# Tuning an antibody Fv against a bacterial XRE family regulator

The site on this bacterial XRE family transcriptional regulator poses a mixed chemical problem. Its helices place nonpolar side chains right beside charged ones, a neighboring loop is polar, and the tail runs from acidic residues into prolines. A binder has to cover the nonpolar surface without burying polar groups that lack a partner.

Target sequence: MSVTVNNRFAVLLAEKRVKERRNISLQEVAKGTGISRQSLYAWENNDVHRFDDVIINALCQYFGIKPGELFEYIEDETPPPAKKKK

Starting Fv: VH: QVQLVQSGGGVVQPRRSLRLSCAASGFTIIEYQMHWVRQAPGKGLEWVAVIMSYSGSQYYADSVKGRFTVSRDNSKNTLYLQMNSLRAEDTSVYYCARELSYRPRGGRRRRMLATWGQGTLVTVSS VL: QPVLTQPPSASGSPGQRVTISCSGSSSKFGSYAINWYQQLPGTAPKLLIYSNNKRPSGVPDRFSGSKSGTSASLAISGLQSEDEAVYYCAAYVNTPDQPYVFGGGTKLTVL

Backbone model:
């Protein structure tokens, strides 16, 4: 079992969508941050391997958060739990 | 126990609509990427749609974009596929599936469709 | 989009070892992690192998996967009649409009 760095972009976007009562698109986030839609998709999909401080700054400004709120250290989940042995 | 139980299929005429349901148990649906995959009779597997964990962003195969909508109801722990403007080529068994992922040491994230529903047949014929 | 190519059929007798190949369009195949799914007649696909060569809990160790730079293989040793199924290889590709690509499937017949 391994613990890895995950980003909270998908969670933060969900919270902002709820707070503002609208479905904020990645294209809108791209316009508000200057980050490409492709990069935002990778963040949303938790598929970022290298972290760029320019992007981190833009996301923090957009969500009104500190860098420590953008990340978490959580346990990965491997494929399904063992079936009962017989 | 992790399980996906599907419902909502049937025989429909072209240009009509159906909604498929996929009820999840043993896990909380908002926490996972949830997918739809279909299989035409006698054919292989074709990816259809995903709703992203937490954010709820939706992505679609080109063949269904604009006609199908994936959604979820987190209070019912249920995934949906709304299929509009159905065509004969949409005739398939439709599966819902839960994606799992992990990052191997020193590598990029790996992903797989680890849990599948039992499938729901949709037949589009006049 | 990459294409994953599998032989349409394979066969073996009980107790034998069979292999099912999966090859991809050229240079990007080496970067993909290959998954294998088993589809028994009339049932949903089931994850058999993930990340090229890893078995989920509950999959017997007579199923094994491997990958080289140009192809991947599923091996089934000690073949049993219940192994008669269609086997699909698949890859996750990092695109929003087709994140999963499946091979055409290999129908395994147990003689």
């Amino acid at each position: 079992m391994s613990v890895t760095v995950n980003n909270r972009f998908a969670v933060l976007l969900a919270e902002k969508r709820v707070k503002e009562r609208r479905n904020i698109s990645l294209q809108e986030v791209a316009k508000g941050t200057g980050i490409s839609r492709q990069s935002l998709y990778a963040w949303e999909n938790n598929d970022v391997h290298r972290f760029d401080d320019v992007i981190i700054n833009a996301l923090c400004q957009y969500f009104g958060i500190k860098p420590g709120e953008l990340f978490e250290y959580i346990e990965d989940e491997t494929p399904p739990p063992a079936k009962k042995k017989k | 126990q992790v399980q996906l139980v599907q419902s909502g299929g049937g025989v429909v005429q072209p240009r009509r609509s159906l909604r498929l349901s996929c009820a999840a148990s043993g896990f909380t649906i908002i926490e996972y990427q949830m997918h739809w995959v279909r299989q035409a009779p006698g054919k292989g597997l074709e990816w259809v749609a995903v709703i992203m964990s937490y954010s709820g962003s939706q992505y679609y195969a080109d063949s269904v974009k604009g006609r199908f909508t994936v959604s979820r109801d987190n209070s019912k722990n249920t995934l949906y596929l709304q299929m509009n403007s159905l065509r004969a080529e949409d005739t398939s068994v439709y599966y819902c599936a839960r994606e799992l992922s992990y990052r191997p040491r020193g590598g990029r994230r790996r992903r797989m469709l680890a849990t599948w529903g039992q499938g729901t047949l949709v037949t589009v014929s006049s | 989009q990459p294409v994953l190519t599998q032989p349409p059929s394979a066969s073996g007798s009980p107790g034998q070892r069979v292999t099912i190949s999966c090859s991809g369009s050229s240079s990007k195949f080496g970067s993909y992690a290959i998954n294998w799914y088993q589809q028994l007649p009339g049932t949903a696909p089931k994850l058999l192998i993930y990340s090229n060569n890893k078995r989920p809990s509950g999959v017997p160790d007579r199923f094994s996967g491997s990958k080289s730079g140009t192809s991947a293989s599923l091996a089934i040793s000690g073949l049993q009649s219940e192994d008669e199924a269609v086997y699909y290889c698949a890859a996750y590709v990092n695109t929003p409009d087709q994140p999963y690509v499946f091979g055409g499937g290999t129908k395994l017949t147990v003689l």

All structures here are predictions, and every change in binding is a computer model's assessment of them rather than a measurement. Numbering is sequential along each chain. Binder residues are marked HC (heavy chain) or LC (light chain), and unmarked residues belong to the target. Each mutant is built on, and compared with, the template, meaning the best design so far.

## HC R103Y and HC M112L

Together, HC R103Y and HC M112L greatly reduce predicted binding. In the template's CDR-H3, HC Arg103 hydrogen bonds to the Val48 backbone and, through its own backbone, to Asp76, while HC Met112 rests on Pro79. The mutant cannot be placed reliably on the target, so there are no new contacts to interpret and neither edit can be singled out.

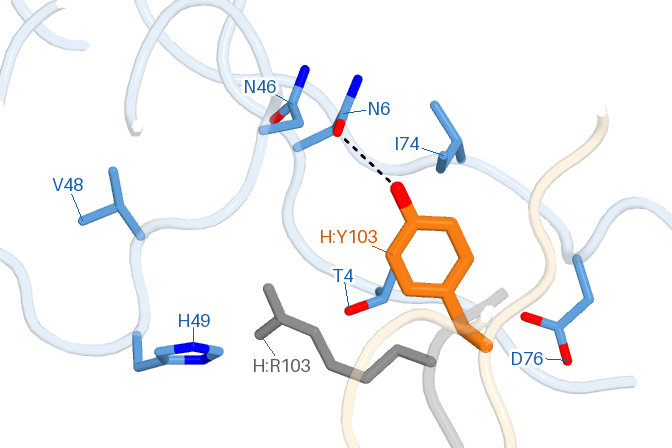
HC R103Y near target Asn6, Val48, His49 and Asp76, with the old side chain gray, the new one orange and target residues blue. Only one of the repeated predictions is pictured each time, with dashes for its possible hydrogen bonds; a bond that most other predictions lack is treated as absent in the text.

## HC E99P

HC E99P leaves predicted binding essentially unchanged. Neither side chain makes a lasting target contact from this CDR-H3 position. A few hydrogen bonds appear elsewhere, including one between the backbones of HC Ser101 and Glu77, while LC Pro56 leaves Pro79. The loop seems to tolerate proline, but the template stays.

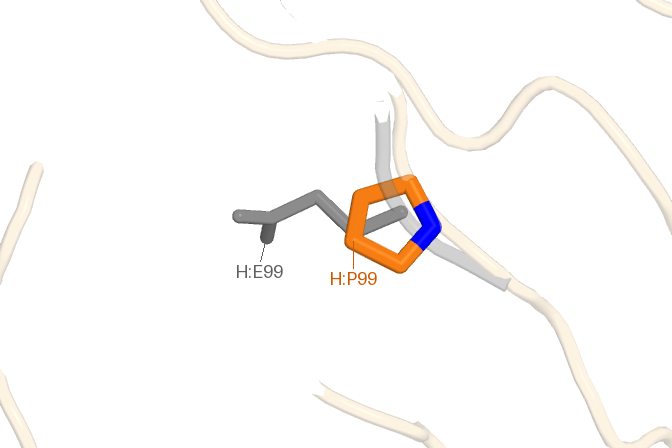
HC E99P, with no target residue close enough to be drawn.

## HC Y54R

The HC Y54R mutant is predicted to bind more tightly. In CDR-H2, HC Tyr54 lies against Ala10 and Val11, whereas arginine forms a salt bridge with Glu72. Its long, positive side chain plausibly suits a nonpolar patch with a carboxylate just beyond it.

The pose also shifts, so the benefit may not be purely local. HC Tyr59 gains packing against Leu26 and Glu44, HC Leu100 trades Pro79 for Pro81, and HC Tyr32 lets go of Glu77. This mutant becomes the template.

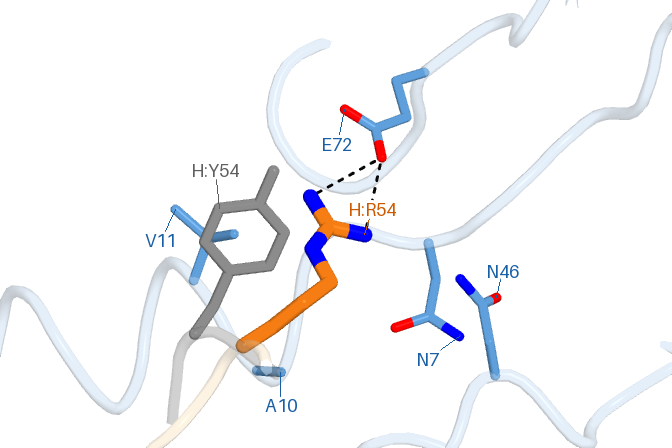
HC Y54R with target Ala10, Val11 and Glu72.

## HC R98N

With HC R98N, predicted binding is about the same. This CDR-H3 arginine pairs with Glu77 in the starting design, but has no consistent partner in the current template, and asparagine finds none either. There is apparently little left to lose here, and the edit is not kept.

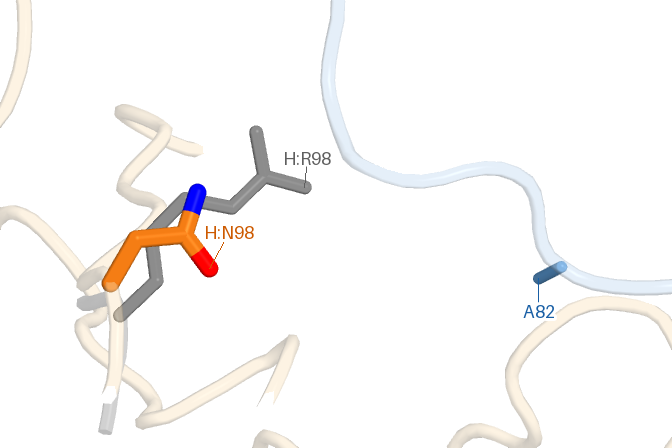
HC R98N with target Ala82.

## LC N94L

LC N94L improves predicted binding. In CDR-L3, LC Asn94 touches Ala42 and makes a backbone hydrogen bond to Gln38. Leucine packs against Tyr41, Ala42 and Asp47. An aromatic ring beside an alanine methyl offers a good seat for a branched hydrocarbon, so fuller nonpolar packing is the likely explanation. The edit joins the template.

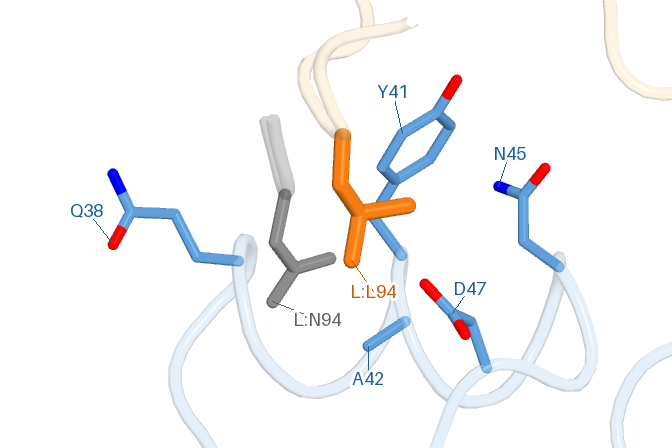
LC N94L with target Gln38, Tyr41, Ala42 and Asp47.

## LC Y50F

Predicted binding holds level with LC Y50F. This framework tyrosine lies on Pro80, and phenylalanine lies on Pro79 instead. Either ring can pack against proline, which suggests that the hydroxyl contributes little. The template keeps tyrosine.

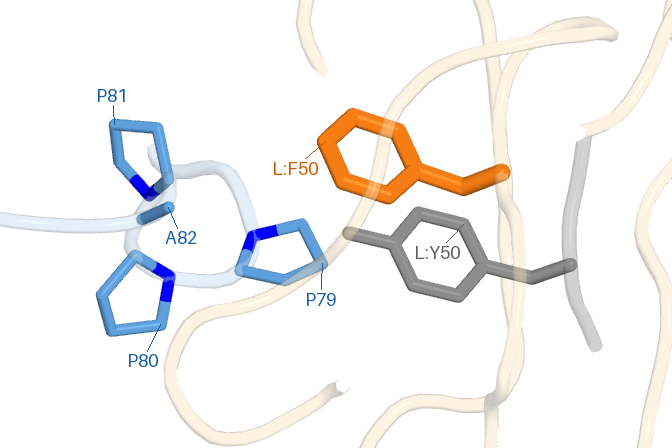
LC Y50F with target Pro79 and Pro80.

## HC Y59F and HC Y102F

The mutant combining HC Y59F and HC Y102F ranks far lower. In CDR-H2, HC Phe59 still packs on Leu26 and Tyr41, but loses the tyrosine's packing and hydrogen bond with Glu44. In CDR-H3, HC Phe102 keeps Pro79 and loses Pro80.

New polar contacts from CDR-H3 to Asp47 and Asp76 do not compensate. Taking a donor away from the Glu44 carboxylate is a plausible cause, although the two edits are not separated. Both are dropped.

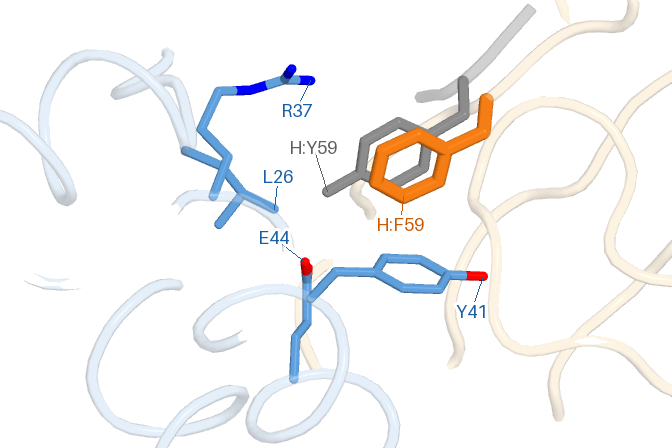
HC Y59F with target Leu26, Tyr41 and Glu44.

## HC R54Y and LC L94S

Pairing HC R54Y with LC L94S reduces predicted binding. The restored HC Tyr54 packs on Ala10 and Val11 but cannot replace the Glu72 salt bridge. LC Ser94 hydrogen bonds to Asp47, giving up leucine's packing there and on Tyr41 and Ala42. The pose shifts too, and HC Tyr59 leaves Leu26. The result fits the earlier gains at both positions without showing which loss matters more, and the template stands.

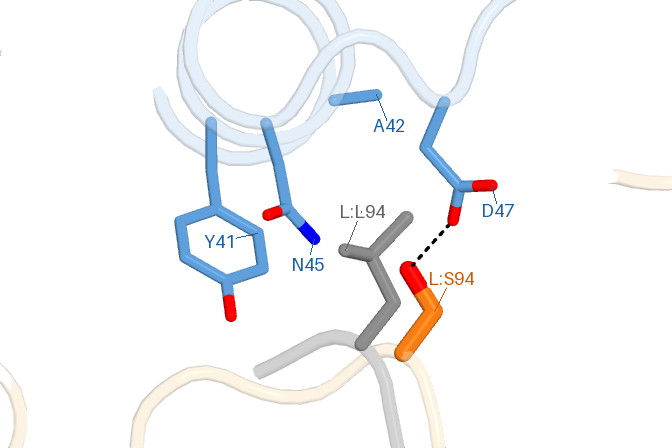
LC L94S with target Tyr41, Ala42 and Asp47.

## LC Y50W and LC P96Q

LC Y50W plus LC P96Q ranks about level with the template. LC Trp50 covers Pro80 as tyrosine does, and LC Gln96 in CDR-L3 takes over proline's contact with Tyr41. The same surfaces stay covered, which may explain why a larger ring and a polar side chain make so little difference together. Neither is retained.

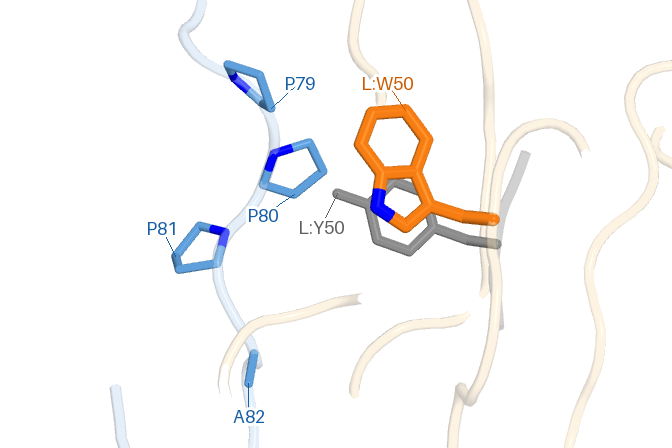
LC Y50W with target Pro79, Pro80 and Pro81.

## HC S55V and HC R111H

The combination of HC S55V and HC R111H is predicted to destabilize the complex severely. In CDR-H2, HC Ser55 hydrogen bonds to Glu44 and, through its backbone, to Arg17. Valine makes neither bond and simply packs on Ala10 and Ala14. In CDR-H3, HC Arg111 packs on Asn45 and bonds to its backbone, whereas histidine turns to Asp47.

A branched, nonpolar side chain seems a poor match for the charged Arg17 and Glu44, but either edit could contribute. Both are discarded.

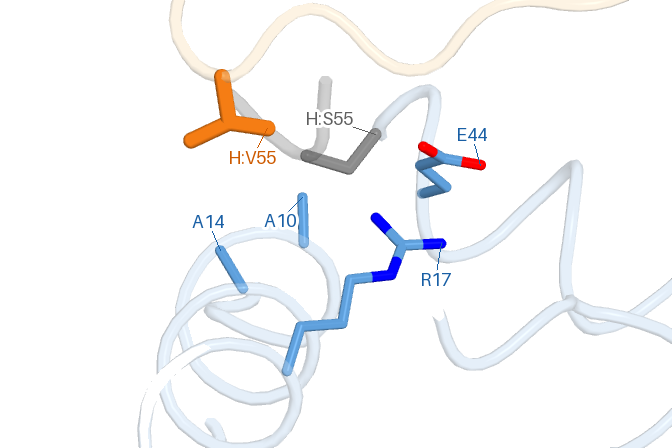
HC S55V with target Ala10, Ala14, Arg17 and Glu44.

## HC R111Q

On its own, HC R111Q makes no real difference to predicted binding. Glutamine only grazes Asn45 and loses the hydrogen bond to its backbone, while HC Arg109 picks up contacts with Asp47. Arginine therefore looks dispensable at HC 111. That points toward HC S55V in the previous mutant, though histidine could carry a penalty that glutamine does not. The template is unchanged.

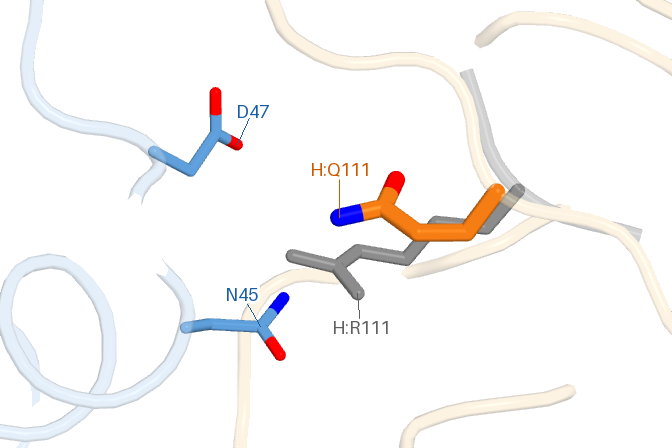
HC R111Q with target Asn45 and Asp47.

## HC S57G

The HC S57G mutant is predicted to bind much more weakly. HC Ser57 in CDR-H2 hydrogen bonds to both Arg17 and Glu44, and glycine hardly reaches either. A hydroxyl can both accept and donate, making it a natural partner for this oppositely charged pair. Since this is a single edit, it is the clearest evidence that those bonds matter, although glycine may also loosen the loop. Serine stays.

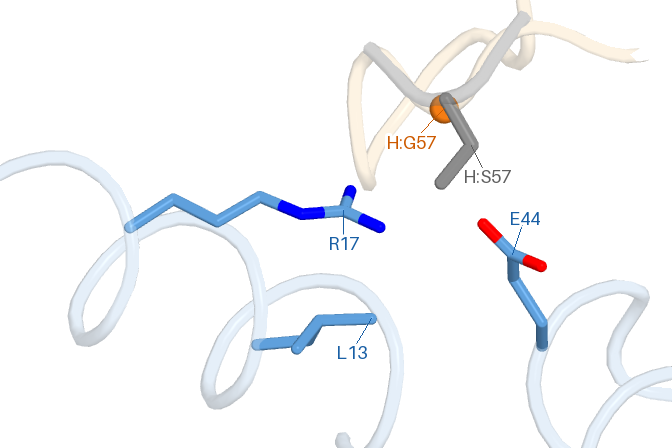
HC S57G with target Arg17 and Glu44.

## HC G107F and LC S57E

HC G107F with LC S57E leaves predicted binding where it was. HC Phe107 in CDR-H3 only brushes His49, as glycine does. LC Glu57 in CDR-L2 skims the tail from Pro80 to Lys83 without forming a salt bridge. Both positions seem too peripheral for the added bulk or charge to count, and neither edit is kept.

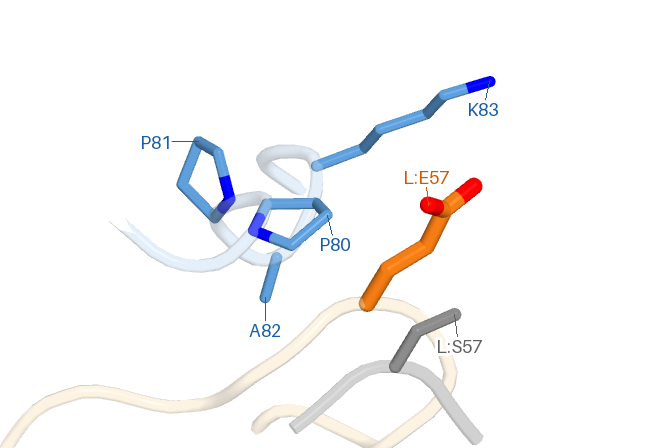
LC S57E with target Pro80, Pro81, Ala82 and Lys83.

## HC R108H

HC R108H is neutral for predicted binding. The CDR-H3 arginine packs against His49, and histidine hydrogen bonds to it instead. One modest contact apparently substitutes for another, and the template keeps arginine.

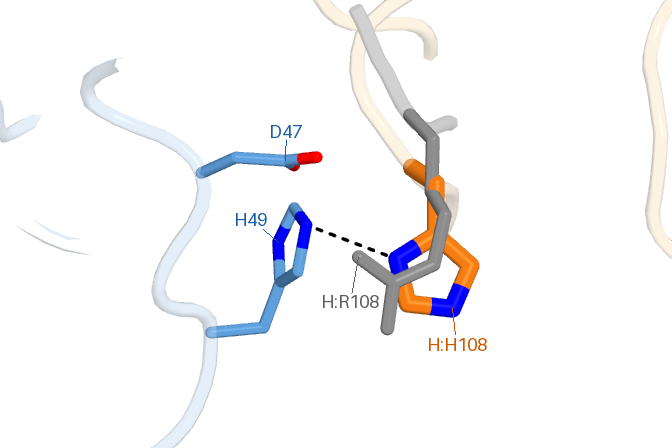
HC R108H with target Asp47 and His49.

## HC E99P and LC T95D

Together, HC E99P and LC T95D are predicted to stabilize the complex. HC 99 still has no lasting target contact, and LC Asp95 in CDR-L3, like threonine, sits at the very edge of Tyr41, so direct contacts do not explain the gain.

Elsewhere, HC Met52 gains packing on Tyr41, HC Arg109 exchanges its Glu77 salt bridge for bridges to Asp47 and Asp76, and HC Arg103 leaves His49. An effect on loop shape is possible. HC E99P alone was neutral, but on an earlier template, so the credit cannot go to LC T95D alone. Both edits enter the template.

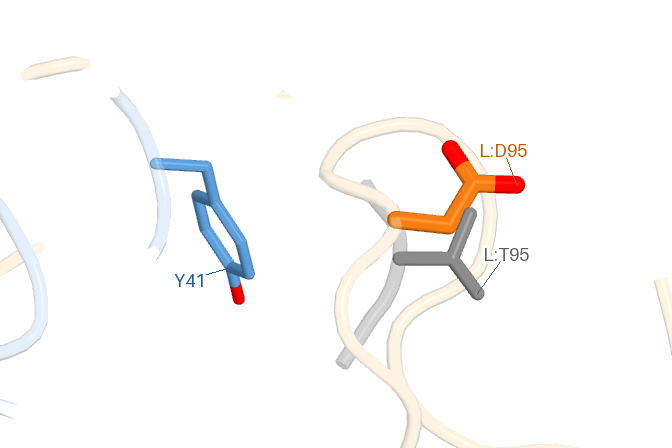
LC T95D with target Tyr41.

## LC P99R

LC P99R lowers predicted binding. This CDR-L3 proline makes only glancing contact with Tyr41, and arginine has no steady partner. The notable losses lie elsewhere: HC Met52 comes off Tyr41 and Asn45, and HC Tyr59 comes off Leu26. Proline may help hold a loop shape that supports the neighboring CDR-H2, and it remains in the template.

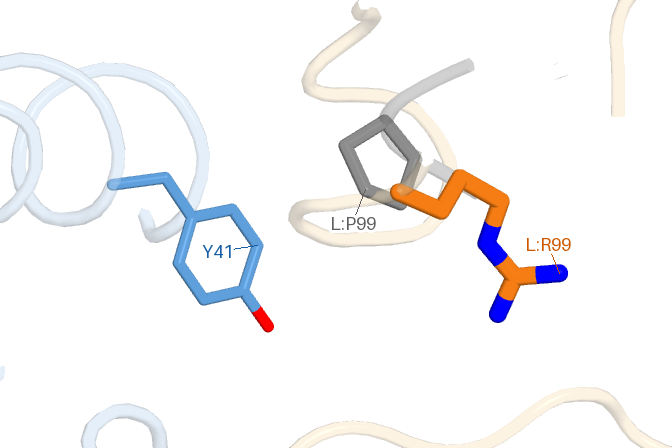
LC P99R with target Tyr41.

## HC Y59F and HC L100E

Predicted binding falls sharply when HC Y59F is combined with HC L100E. HC Phe59 again keeps Leu26 and Tyr41 but loses Glu44. In CDR-H3, HC Leu100 packs on Pro80, whereas glutamate scarcely meets Pro79. A carboxylate is probably ill suited to prolines next to an acidic stretch.

Both mutants containing HC Y59F fare much worse, which implicates the missing hydroxyl, although that edit is never tested alone. The template is retained.

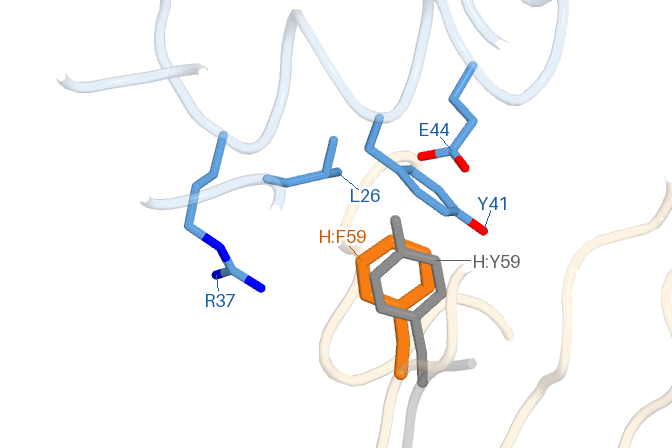
HC Y59F with target Leu26, Tyr41 and Glu44.

## The resulting design

The best design carries HC Y54R, HC E99P, LC N94L and LC T95D. It ranks far higher than the starting Fv, and its interface is predicted with confidence.

Final Fv: VH: QVQLVQSGGGVVQPRRSLRLSCAASGFTIIEYQMHWVRQAPGKGLEWVAVIMSRSGSQYYADSVKGRFTVSRDNSKNTLYLQMNSLRAEDTSVYYCARPLSYRPRGGRRRRMLATWGQGTLVTVSS VL: QPVLTQPPSASGSPGQRVTISCSGSSSKFGSYAINWYQQLPGTAPKLLIYSNNKRPSGVPDRFSGSKSGTSASLAISGLQSEDEAVYYCAAYVLDPDQPYVFGGGTKLTVL

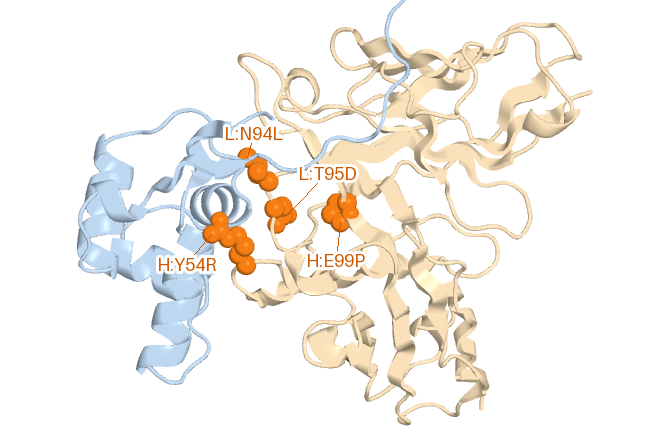
The final complex, with the target pale blue, the binder pale orange and side chains that differ from the start as orange spheres.

## What this target wants from a binder

The predictions favor a CDR-H2 that satisfies Arg17 and Glu44 with hydroxyl groups. The evidence is direct for HC Ser57, and comes from paired edits for HC Ser55 and HC Tyr59. They also favor arginine at HC 54, crossing Val11 to reach Glu72, and a nonpolar leucine at LC 94, against Tyr41 and Ala42.

Around that core, HC Arg109 and HC Arg111 meet the acidic Asp47, Asp76 and Glu77, though their partners vary and HC 111 tolerates glutamine. Pro80 is covered by HC Leu100, HC Tyr102, HC Met112 and LC Tyr50, the last of which accepts other aromatic rings. HC Pro99 and LC Asp95 are favored as a pair, for reasons that remain unclear.

Above all, the predictions argue against removing the hydroxyls around Glu44. They also disfavor arginine in place of LC Pro99 and, with less certainty about the individual edits, an acid at HC 100 or replacing HC Arg103 and HC Met112 together. Adding bulk or charge at the rim brings no predicted benefit where it is tried.